Mutating a minibinder against an HpcH/HpaI aldolase domain

The starting design was a 65-residue minibinder that lay along exposed strands of a bacterial HpcH/HpaI aldolase/citrate lyase domain-containing protein. All structures and binding effects described here came from computational prediction, and none from experiment.

Target sequence: MELRVNRAKQKLANGEIVTIVSGITHPDDIDAVGPLGFDGIWLEGEHGATDASDLGNLTRACDIWGMTSVARINLNEQGLIYRTLDRGAQAIVVPHVNNAAEARNVVEGGKFTPKGKRGMFTSRQGLGVSNYFDSANDQPDVNSSHRGHHRMGKLR

Starting binder: SPEEVFLLRVVSVEELDPDDAEIVRRGRRLLRELNGDDDDDDDDFIHLFQPDDAFGDGENMLMLF

The binder's second strand, around H47 and F49, paired with target V18 to S22, and its third strand paired with target I92 and V94. Its helix rested I23 and L30 on a hydrophobic patch around target V33, L36 and F38. Each variant was built on and compared with the best design so far, the incumbent. Mutations always refer to binder positions.

The first variant, F6I, changed a first-strand phenylalanine that leaned on target L12. Predicted binding held. Isoleucine kept the contact, suggesting that it did not require an aromatic ring.

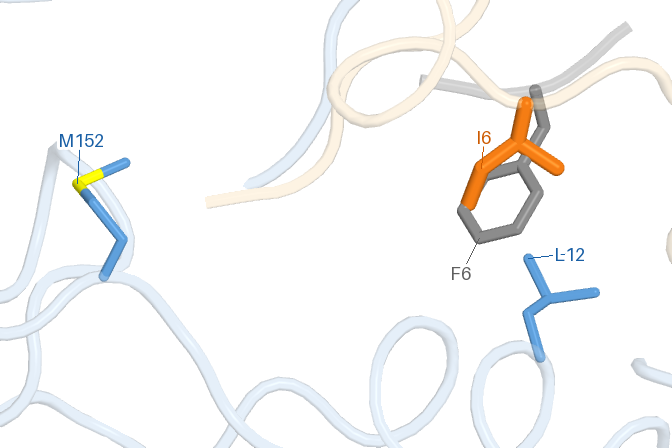
F6I near target L12 and M152, with the old side chain gray, the new one orange and target residues blue. Throughout, dashed lines are the polar contacts of just the one model drawn; the description keeps to bonds found in a majority of the models.

F45H+G58W changed two loop residues. F45 lay against target S22 and G23 and hydrogen-bonded to S22 through its backbone, while G58 grazed target V97. The variant was predicted to bind no differently from the incumbent. H45 kept backbone pairing and contact with S22, and W58 found no lasting partner, so its bulk apparently added nothing.

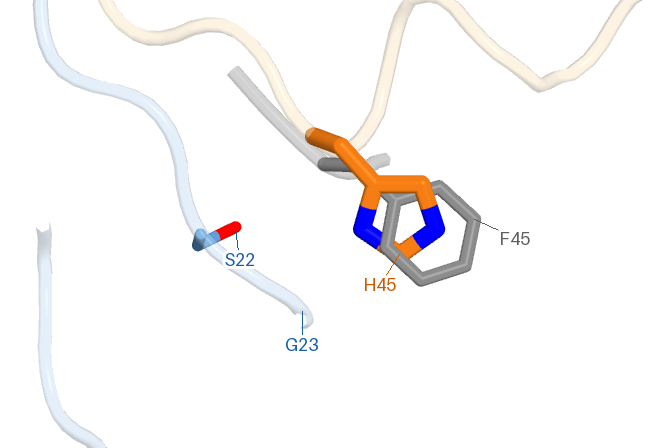
F45H beside target S22 and G23.

E15I replaced a loop glutamate that only brushed target I17. With it, the binder was expected to bind less avidly. The pose changed, and I15 merely skimmed target I17, V18 and T19. A hydrophobic residue at this peripheral site may have favored another arrangement without becoming usefully buried.

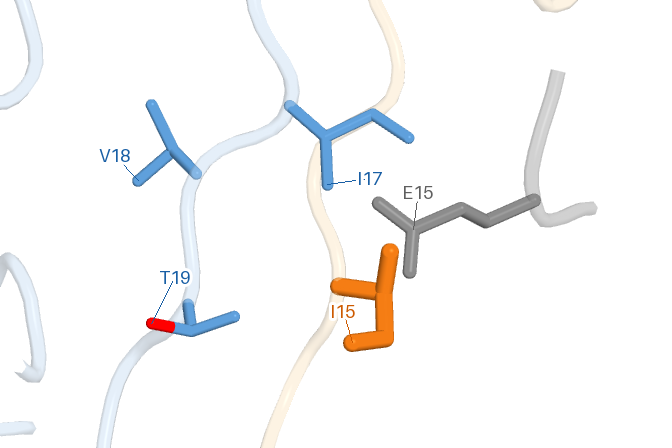
E15I near target I17, V18 and T19, with the old binder laid onto the new pose.

F45V put a small branched side chain in place of the ring over target S22 and G23. For predicted binding, it was neutral. V45 lost the packing but still paired with the S22 backbone, probably the more important interaction. Binder G58 also gained a backbone hydrogen bond to target N98.

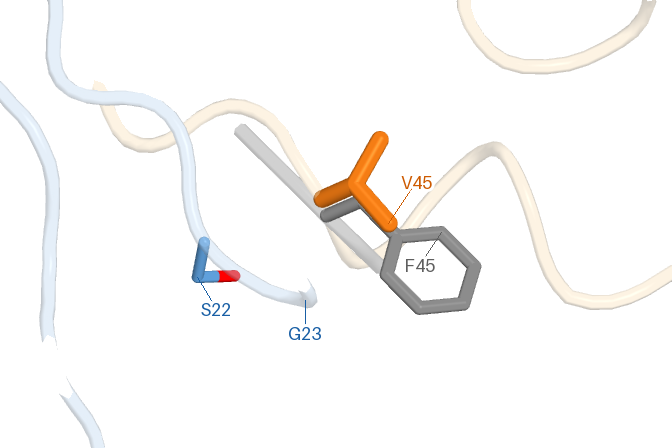
F45V beside target S22 and G23.

E4A removed a loop glutamate that sat close to the likewise negative target D138. Modelled binding improved, and this variant became the incumbent. A4 settled against target K9, and relief of charge repulsion was the likely benefit. Elsewhere, binder G58 bonded to target N98 and binder L64 reached target L12, while binder F49 lost its packing against target V18.

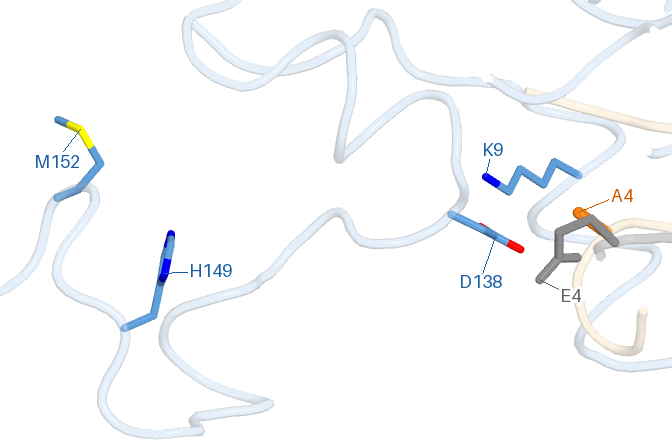
E4A among target K9, D138, H149 and M152.

P2E replaced a proline that had no consistent contact with the target. The variant was a weaker predicted binder than the incumbent. E2 made no steady contact either, and binder L64 slipped off target L12. The contacts offered little explanation, though proline may have usefully restrained the N-terminus.

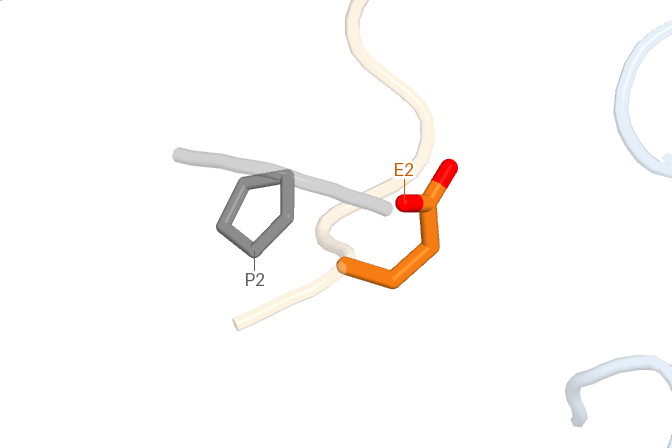
P2E, with no target residue near enough to be drawn.

G58A+F65A altered the glycine whose backbone bonded to target N98 and the terminal phenylalanine, which nestled against target L85, Q90 and G110. With both, the binder was expected to hold the target less avidly. A58 lost the bond, and A65 kept its backbone bonds to target N6 and Q90 but no longer reached L85 or G110. Binder F55, L62 and M63 also lost hydrophobic contacts. Reduced burial or the loss of glycine's flexibility could have been responsible, since neither mutation was tested alone.

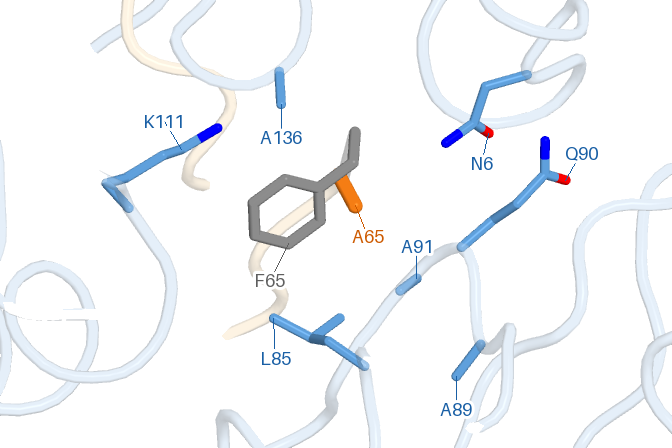
F65A among target N6, L85, A89, Q90, A91, K111 and A136.

F6Y added a hydroxyl to the ring that rested on target L12. Its computed effect on binding was neutral. Y6 kept that contact, and small gains elsewhere came with the loss of a hydrogen bond from binder Q50 to target G15. As with isoleucine, a sizeable nonpolar surface seemed sufficient.

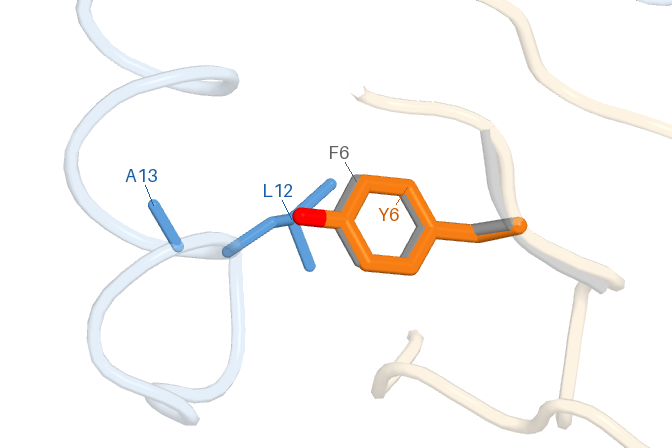
F6Y beside target L12 and A13.

L64A shortened a third-strand leucine that pressed against target A8, K9, L12 and A91. Predicted binding improved greatly, and the mutation was carried forward with E4A. A64 retained only the packing against K9, but binder F6 now reached target A13, binder D20 met target T19, and binder F49 regained target V18. The leucine may have been crowding the site and keeping other parts of the binder from seating well.

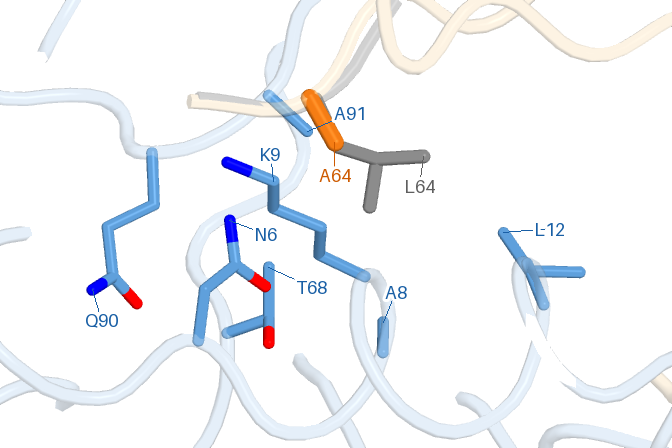
L64A among target N6, A8, K9, L12, T68, Q90 and A91.

E15K reversed the charge of the glutamate at the edge of target I17. In predicted binding, the variant was no different from the incumbent. K15 touched I17 just as lightly, and binder E3 lost a backbone bond to target K111. Set beside E15I, this suggested that the position preferred a polar residue, with either charge acceptable.

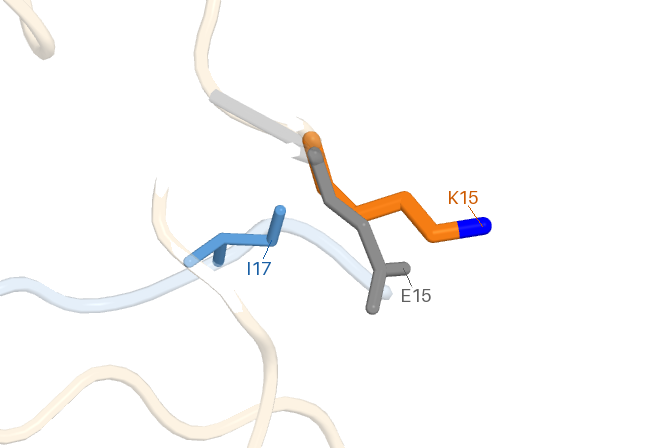
E15K near target I17.

I46F enlarged a second-strand residue that lay against target F38. The binder was expected to bind about as before. F46 reached target V21 as well, and binder L31 gained target V33, but neighboring F45 lost its packing on target S22 and G23. The gains and losses may have cancelled.

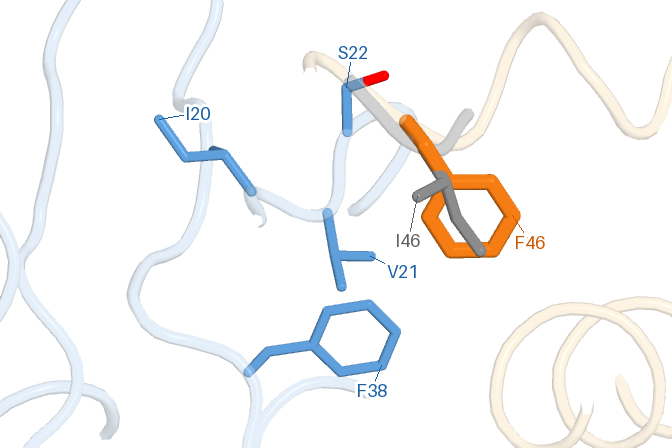
I46F among target I20, V21, S22 and F38.

L31M+E59D changed a helix leucine that by now only grazed target V21 and V33, and a loop glutamate whose backbone paired with target H96 and V97. The pair was beneficial for predicted binding and joined the incumbent. Flexible M31 fitted against target V21, G23 and I24, while the shorter D59 hydrogen-bonded to target H96 and N98. Binder R26 and L34 gained contacts with target L36 and D29, respectively, although binder H47 lost its bond to target S22 and binder M63 left target V107. Better helix packing and the new polar contacts were both plausible causes, and the credit could not be divided.

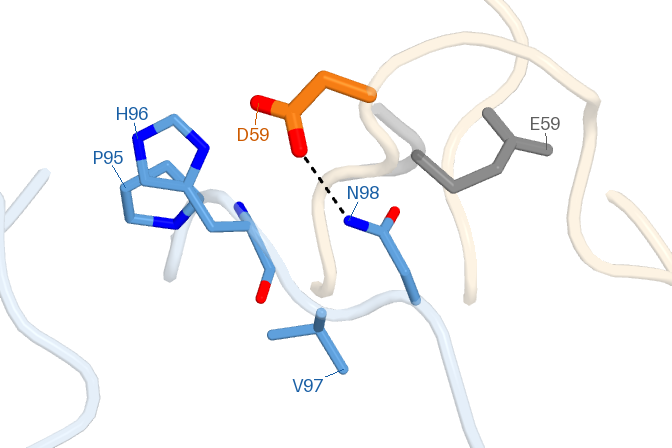
E59D beside target P95, H96, V97 and N98, with the old binder laid onto the new pose.

L7N made a first-strand leucine polar at a site that only lightly touched target V97. Predicted binding worsened sharply, and the variant could not be placed reliably on the target. So slight a contact did not explain this. Leucine may have supported the binder's own fold, and asparagine is generally a poor strand former.

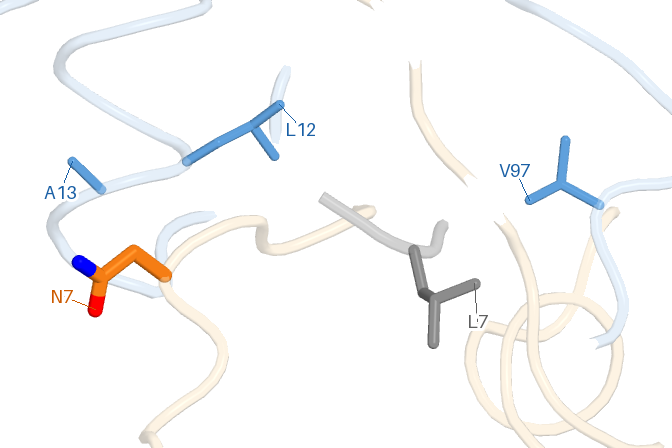
L7N with target L12, A13 and V97, the variant laid onto the earlier design's pose.

A4H enlarged the alanine that now sat loosely near target K9, K111 and D138. The variant was predicted to bind much like the incumbent. H4 made closer contact with K9 and D138, to no evident advantage. This fitted the idea that avoiding negative charge mattered more here than size.

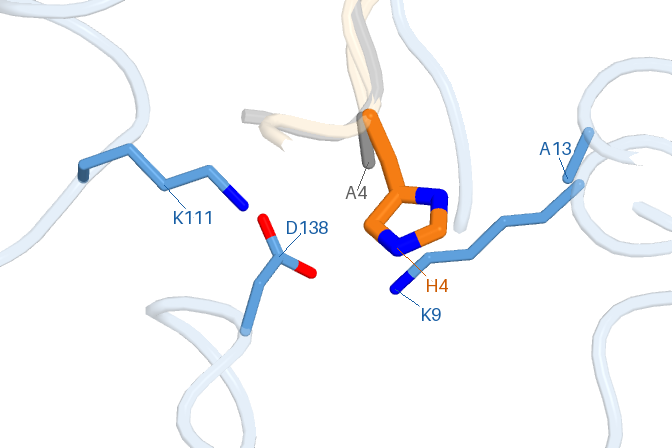
A4H among target K9, A13, K111 and D138.

L48V+F55S trimmed a strand leucine resting on target T19 and a loop phenylalanine covering target V97 to A100. The binder was expected to bind less avidly. V48 only skimmed the target strand, and S55 had no lasting contact. Binder D20 and Q50 also lost interactions with target T19 and G15, though binder H47 regained its bond to target S22. Lost nonpolar coverage was the likely cause, with each mutation's share unknown.

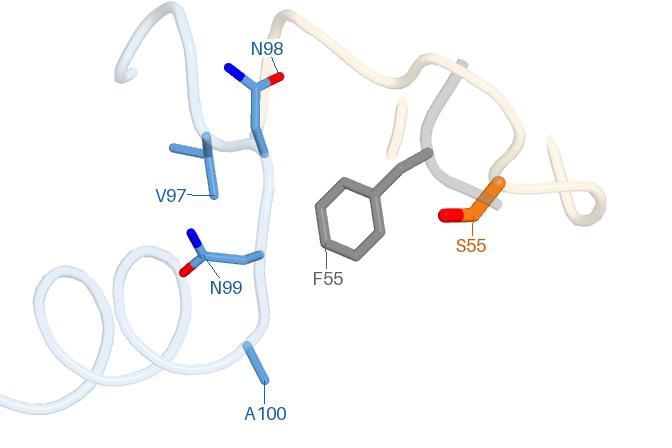
F55S beside target V97, N98, N99 and A100.

P2K+G27H replaced the proline, now just within reach of target D138, and a helix glycine that faintly touched target L36 and F38. The pair was severely detrimental to predicted binding, and no dependable bound arrangement emerged. Histidine may have been too large for the gap between helix and target, but losing the proline, already unfavorable in P2E, could also have contributed.

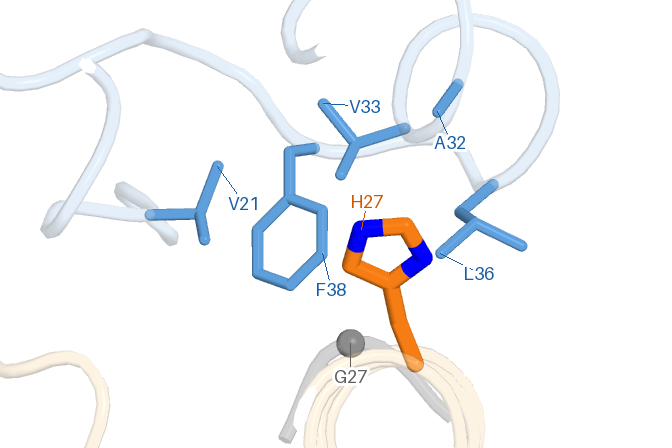
G27H with target V21, A32, V33, L36 and F38, the variant laid onto the earlier design's pose.

F45L put leucine in place of the ring against target S22 and G23. Modelled binding held. Like valine, L45 gave up the packing and kept the backbone pairing with S22, again suggesting that the main chain did the work.

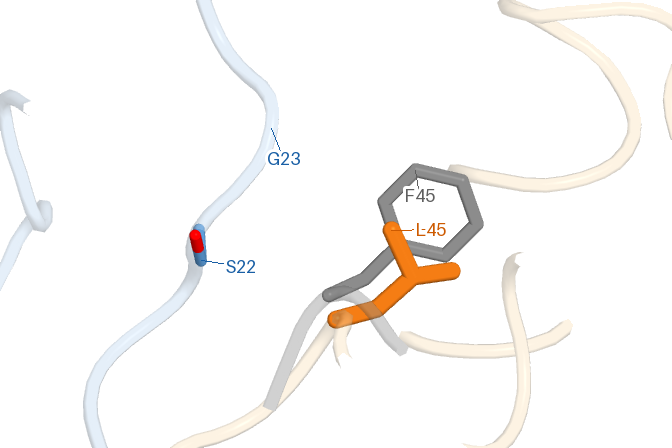
F45L beside target S22 and G23.

The best design overall carried E4A+L31M+E59D+L64A. It was predicted to bind far better than the start, with a confidently modelled interface.

Final binder: SPEAVFLLRVVSVEELDPDDAEIVRRGRRLMRELNGDDDDDDDDFIHLFQPDDAFGDGDNMLMAF

Its third strand had slid by one residue relative to the start. Binder L62 and A64 now paired with target V94 and I92, binder N60 paired with target H96 and V97, and binder F65 occupied the site by target A8, K9, L12 and A91 where L64 had been.

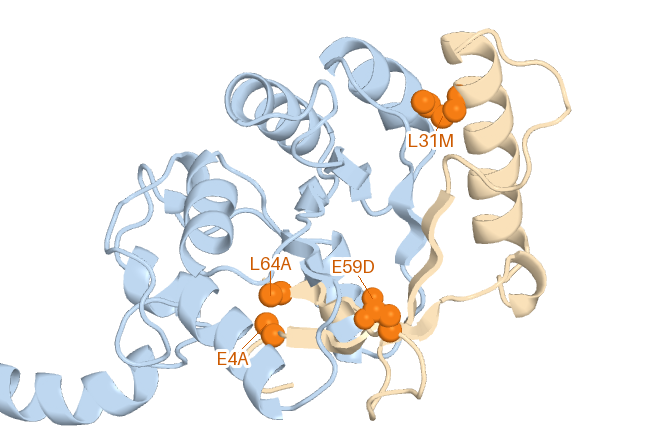
The final complex, with the target pale blue, the binder pale orange and the side chains that differ from the start as orange spheres.

For this target, the predictions favored a binder that paired its backbone with both exposed stretches, target V18 to S22 and I92 to V97, and covered the nonpolar surface beside them. On the binder, that meant hydrophobic I23, L30 and M31 on the helix, I46, L48 and F49 on the second strand, and F55, L62 and F65 toward the C-terminus. They favored a small residue at 64, no negative charge at 4 near target D138, and, as a pair, methionine at 31 with aspartate at 59. Binder positions 6, 45 and 46 tolerated the substitutions tried. They disfavored isoleucine at 15, asparagine at 7 and replacing P2. On the less certain evidence of paired mutations, they also argued against enlarging G27 or G58 and shrinking L48, F55 or F65.